Scientist: The target is a DUF2513 domain-containing protein from Methanosarcinaceae: MNGEYIFDSRKWFLIELLSCLGKIRGITKLQKVVFLGQEELELPKLFQFDEYHYGPYSWDLSDILEDMIITGFVSEKIEYHDDGVIYTYSLANNALEEAGKIGVYIPEGKKHMLIKYSKLPMFAISEFVYQKFVHEGVTS

The starting design is an 80-residue minibinder: MTLAEAAVDVVENASDKTQDKLEEKESELDDPADTVVLLIALAGEEKGQEPSEALKEYLEENKDILPDAFLKAVKKEIFQ

Where do they meet?

Colleague: The binder's first three helices lie against the target from Lys116 to Phe128, with salt bridges also reaching its Lys23, Arg25 and Lys29. All structures and binding changes here are computed, and none is confirmed by measurement. Each step makes substitutions in the template, the best binder so far.

Scientist: What about E5R with E23L? The binder's Glu5 grazes the target's Phe128, and its Glu23 forms salt bridges with Arg25 and Lys29.

Colleague: Predicted binding is reduced, with no reliable placement for the binder. Leucine cannot pair with those positive charges, which may contribute.

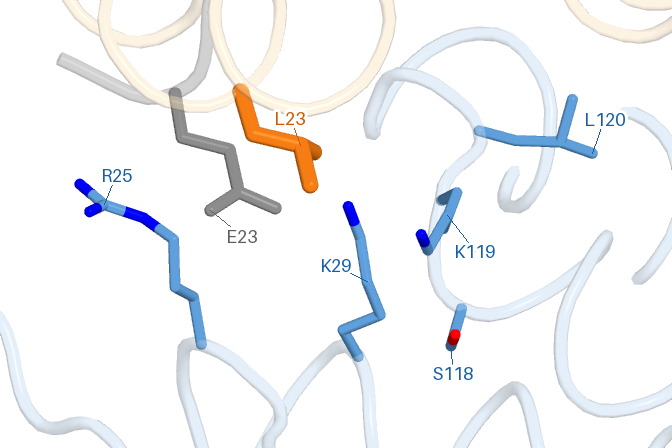
E23L beside the target's Arg25 and Lys29, with the old side chain gray, the new one orange and target residues blue. These views use one predicted model apiece and draw its polar contacts as dashes; the discussion ignores those that don't recur across predictions.

Scientist: And A7S with E26D? Ala7 touches the target's Pro121, while Glu26 lies against Pro121 and Met122 and hydrogen-bonds to the Met122 backbone.

Colleague: That is expected to hurt, and the pose is uncertain. Aspartate may be too short for that hydrogen bond.

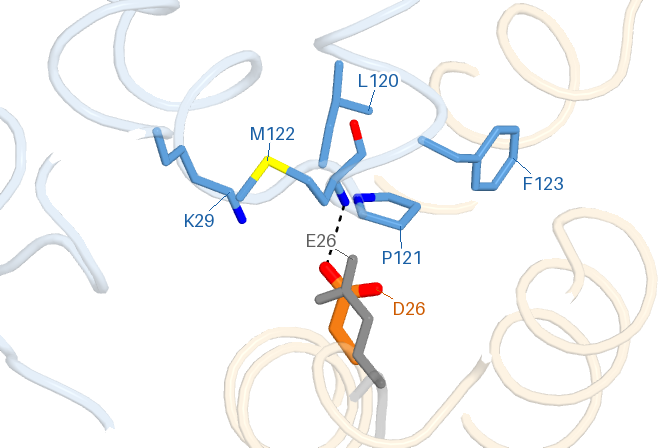
E26D near the target's Pro121 and Met122.

Scientist: Q19W with E23Y? Gln19 touches the target's Lys119 and hydrogen-bonds to its backbone, and Glu23 has its salt bridges.

Colleague: It is a much poorer predicted binder, with no dependable pose. Added bulk and lost charge could both matter.

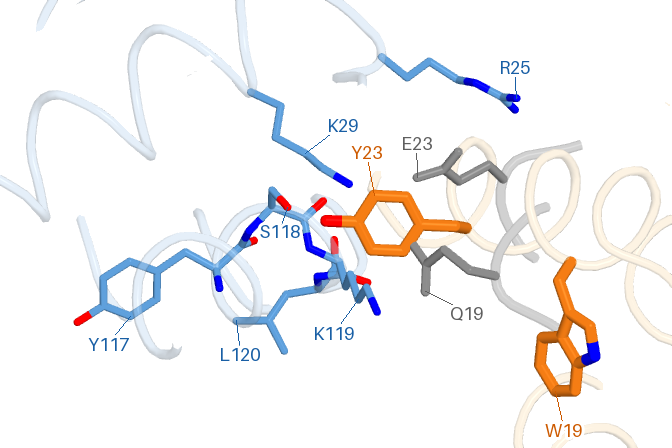
Q19W and E23Y laid onto the template's pose, near the target's Arg25, Lys29 and Lys119.

Scientist: A7S with V8L? Ala7 meets the target's Pro121, and Val8 its Leu120 and Phe128.

Colleague: Predicted binding is improved, so this becomes the template. Ser7 keeps Pro121, and Leu8 adds Lys116 and Tyr117 to valine's contacts. The binder's Glu5 also settles against Phe128, and its Val11 against Lys116. Leucine probably fills this largely hydrophobic patch better, though its effect isn't isolated.

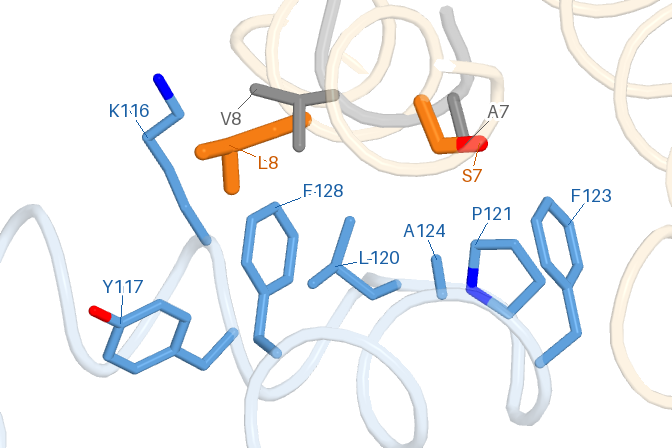
A7S and V8L near the target's Tyr117, Leu120, Pro121 and Phe128.

Scientist: A14I with Q19A? Ala14, in a loop, makes a backbone hydrogen bond to the target's Lys119, which Gln19 also contacts.

Colleague: These are expected to help, and both join the template. Ile14 keeps the backbone bond. Ala19 loses glutamine's hydrogen bond but still touches Lys119, and the binder's Asp16 regains a salt bridge with that lysine. A small residue may leave it more room.

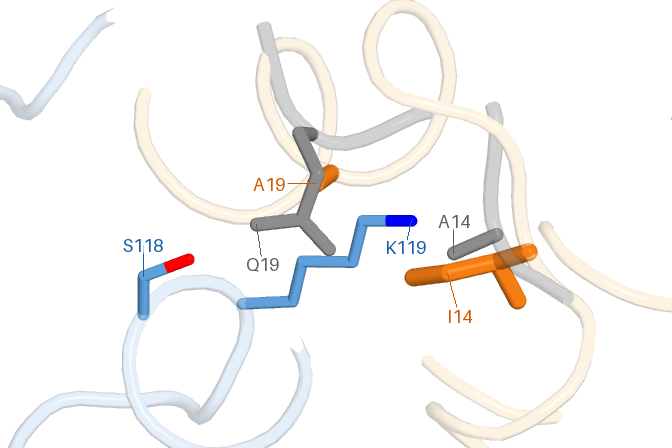
A14I and Q19A around the target's Lys119.

Scientist: A19W with E26D? Ala19 rests on the target's Lys119, and Glu26 holds Pro121 and Met122.

Colleague: Predicted binding is sharply reduced. Trp19 reaches Arg25 and hydrogen-bonds to the Lys119 backbone, but Asp26 only brushes its partners, and the binder's Glu23 loses its Arg25 salt bridge. The new contacts apparently don't repay the losses.

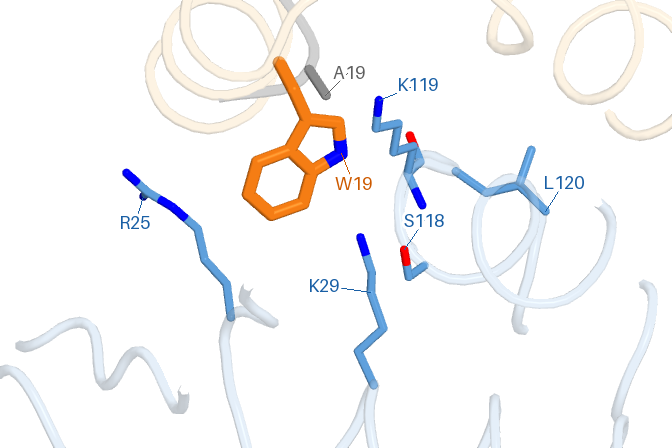
A19W near the target's Arg25 and Lys119.

Scientist: D20E with L22W? Asp20 has a salt bridge with the target's Lys23 and a backbone hydrogen bond with Arg25. Leu22 touches Pro121.

Colleague: Expect this to hurt badly. Glu20 keeps Lys23 and Trp22 keeps Pro121, but the bond from position 20 to Arg25 goes. The binder's Glu23 loses its Arg25 salt bridge, and Glu26 stops resting on Met122. The larger side chains may shift the second helix.

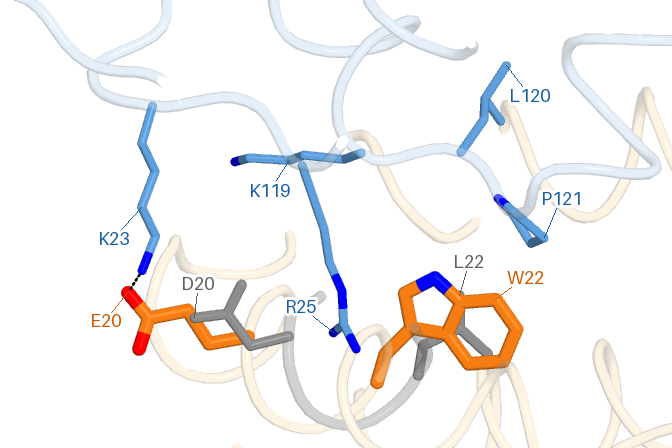
D20E and L22W near the target's Lys23, Arg25 and Pro121.

Scientist: A4F with L8R? Ala4 sits against the target's Ala124, Glu127 and Phe128, and Leu8 occupies the patch around Leu120.

Colleague: This is a far poorer predicted binder, without a trustworthy pose. Phenylalanine may crowd its site, and arginine brings charge to a mostly nonpolar surface beside the target's Lys116.

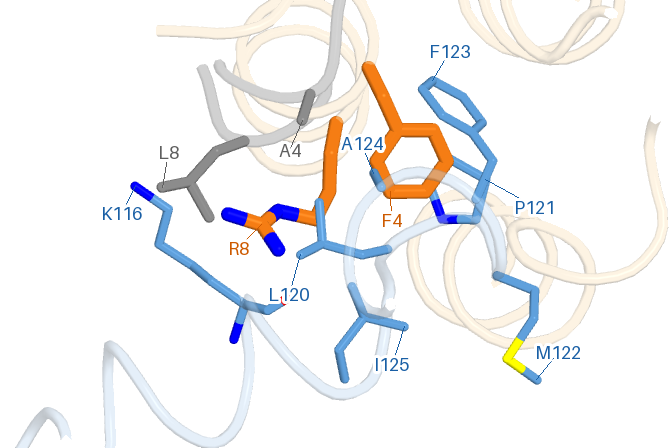
A4F and L8R laid onto the template's pose, near the target's Lys116, Leu120 and Ala124.

Scientist: S7A with L8V, restoring the original residues? Ser7 touches the target's Pro121, and Leu8 spans Lys116, Tyr117, Leu120 and Phe128.

Colleague: Predicted binding is greatly reduced. Ala7 keeps Pro121, but Val8 misses Tyr117, and the binder's Glu5, Val11 and Glu26 lose packing contacts. That again suggests leucine's reach matters, although serine may share the credit.

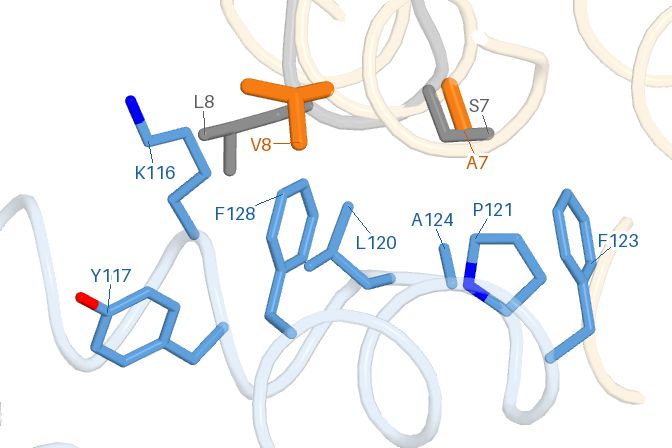
S7A and L8V near the target's Tyr117, Leu120, Pro121 and Phe128.

Scientist: V11A with E26F? Val11 lies against the target's Lys116, Lys119 and Leu120, and Glu26 bonds to Met122.

Colleague: They are expected to hurt considerably. Ala11 only skims Lys116 and Leu120, Phe26 finds no lasting contact, and the binder's Leu22 leaves Pro121. Both helices seem to lose their grip.

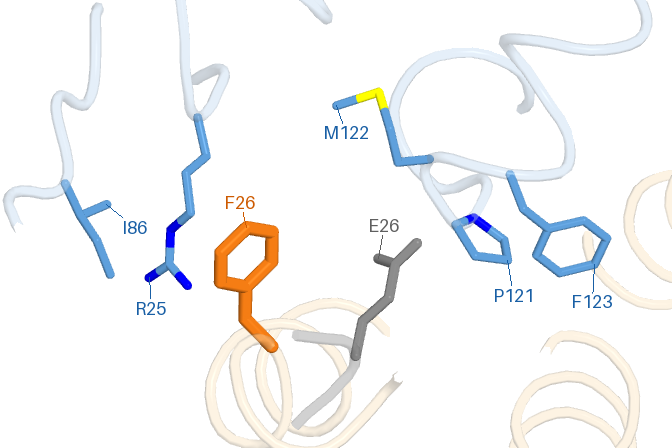
E26F near the target's Pro121, Met122 and Phe123.

Scientist: D20A with E26K? Asp20 pairs with the target's Lys23, and Glu26 with the Met122 backbone.

Colleague: Predicted binding is much reduced. Both interactions disappear, as does the salt bridge from the binder's Glu23 to Arg25. Removing acids and adding lysine probably suits this positively charged region poorly.

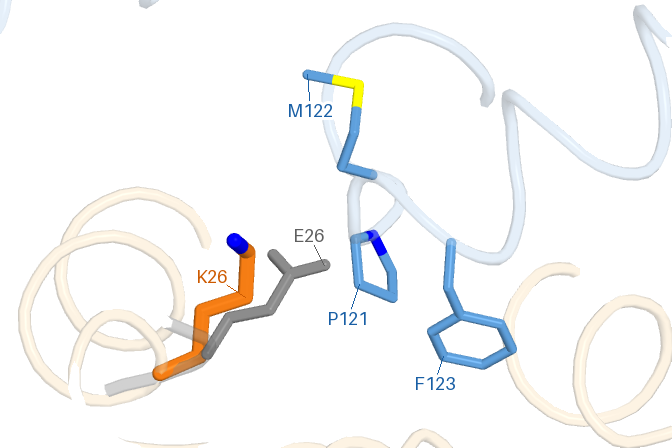
E26K near the target's Pro121 and Met122.

Scientist: A4V with L22M? Ala4 contacts the target's Ala124, Glu127 and Phe128, and Leu22 its Pro121.

Colleague: Predicted binding is essentially unchanged, so the template stays. Val4 keeps only Glu127, Met22 has no stable partner, and other first-helix contacts loosen. The binder's Met1 reaches the target's Gln131 and its Leu39 reaches Pro121, perhaps compensating.

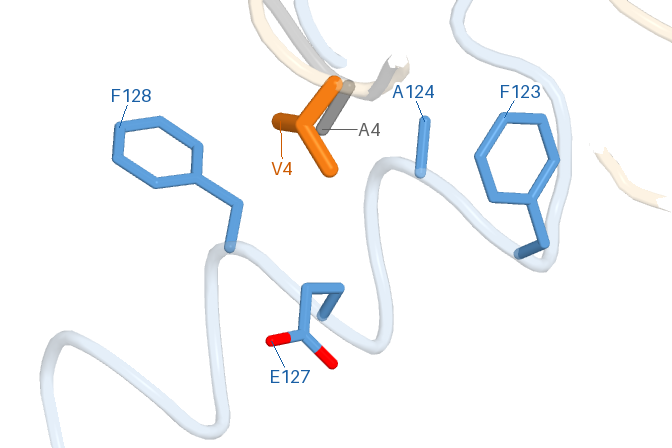
A4V near the target's Ala124, Glu127 and Phe128.

Scientist: T2Y with A19D? Thr2 has no consistent target contact, and Ala19 touches the target's Lys119.

Colleague: The result is a much poorer predicted binder whose pose is unresolved. Aspartate near lysine sounds attractive, but it might be repelled by the binder's own Asp16, Asp20 and Glu23. Tyrosine could also be responsible.

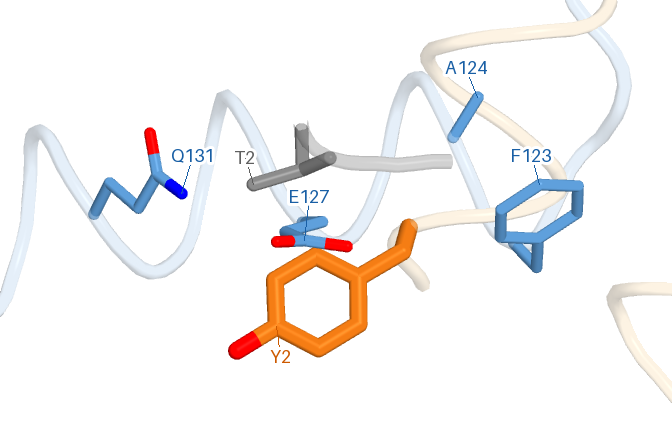
T2Y laid onto the template's pose, near the target's Phe123 and Glu127.

Scientist: A4M with E26I? Ala4 nestles by the target's Ala124, and Glu26 bonds to Met122.

Colleague: Predicted binding is strongly reduced, and no convincing pose emerges. Methionine may be too long for a site that tolerates valine, and isoleucine's side chain cannot hydrogen-bond.

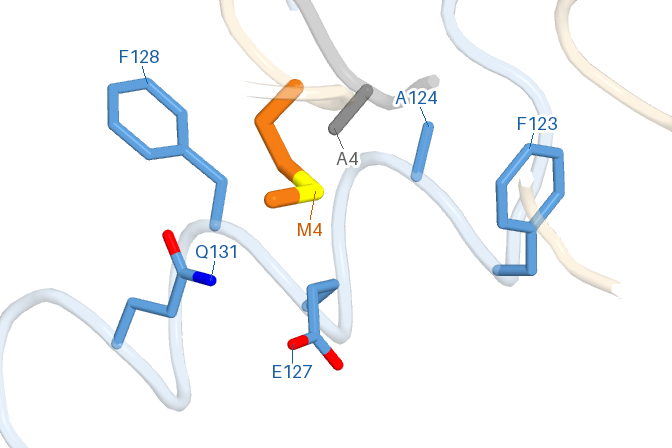
A4M near the target's Ala124, Glu127 and Phe128.

Scientist: E12A with E23K? Glu12 hydrogen-bonds to the target's His112 and forms a salt bridge with Lys116. Glu23 pairs with Arg25 and Lys29.

Colleague: That is expected to hurt. Ala12 still touches Lys116 and Lys23 of the binder touches Arg25, but the salt bridges and the His112 bond vanish. Lost charge pairing is the likely cost.

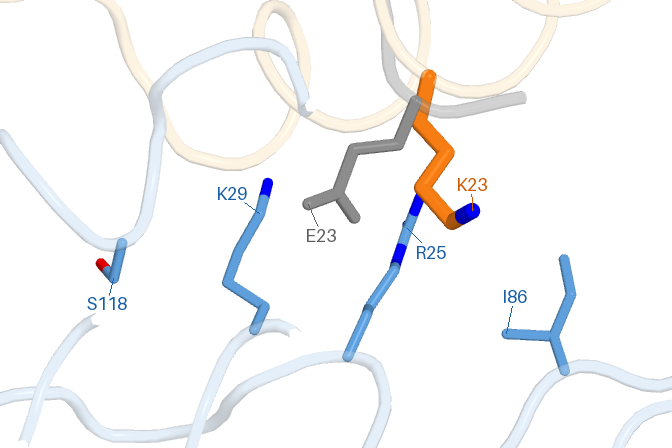
E23K near the target's Arg25 and Lys29.

Scientist: S7Y with P32F? Ser7 meets the target's Pro121, and Pro32, in the third helix, its Phe123.

Colleague: Predicted binding is heavily reduced, leaving the placement in doubt. These close contacts may lack space for aromatic rings.

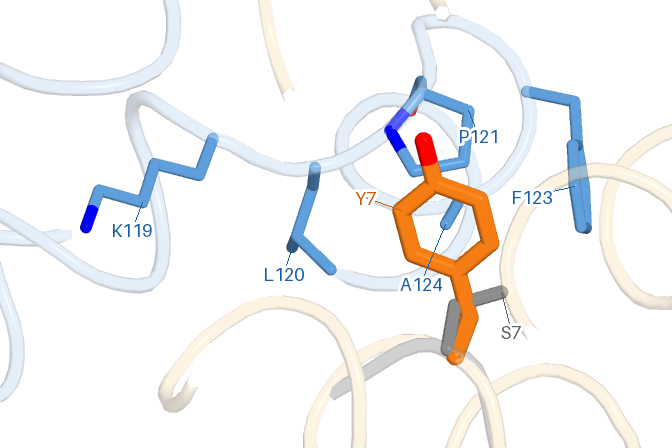
S7Y and the target's Pro121 and Phe123, with the variant laid onto the template's pose.

Scientist: A6V with I65N? Neither Ala6, in the first helix, nor Ile65, in a loop, keeps contact with the target.

Colleague: It is a better predicted binder and becomes the template. Neither new residue engages the target, so the contacts don't explain the gain.

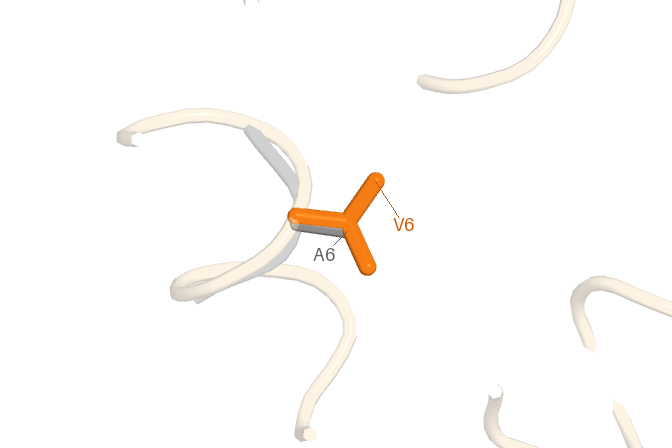
A6V, with no target residue close enough to be drawn.

Scientist: Which design comes out best overall?

Colleague: This one, carrying A6V, A7S, V8L, A14I, Q19A and I65N. It is a far better predicted binder than the start, with a confidently modelled interface: MTLAEVSLDVVENISDKTADKLEEKESELDDPADTVVLLIALAGEEKGQEPSEALKEYLEENKDNLPDAFLKAVKKEIFQ

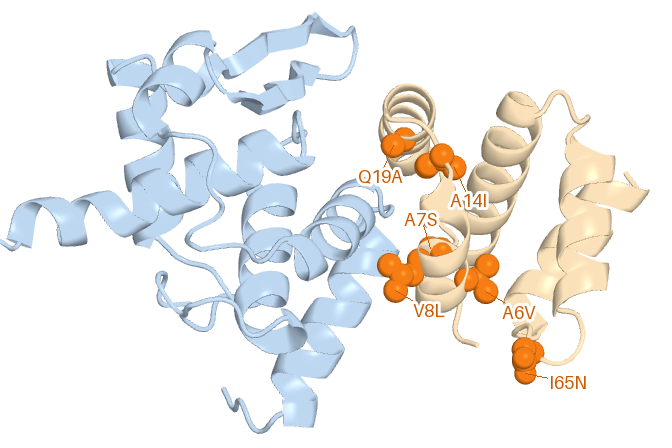
The final complex, with the target pale blue, the binder pale orange and side chains that differ from the start as orange spheres.

Scientist: So what does this target want from a binder?

Colleague: Every step pairs substitutions, so individual preferences are inferences. The predictions favor a close-fitting, largely nonpolar face. The binder's Leu8 and Val11 cover the target's Leu120 and its neighbors, while Leu3, Pro32, Thr35 and Val36 surround the target's Phe123. Small side chains suit binder positions 4, 7 and 19.

Around that face, they favor acids: the binder's Glu12 for the target's Lys116, Asp16 for Lys119, Asp20 for Lys23, and Glu23 for Arg25 and Lys29. Position 26 seems to need glutamate's length and charge to hold the Met122 backbone. They argue against bulky residues at the small positions, shrinking or charging Leu8, shrinking Val11, and replacing those acids with nonpolar or positive side chains.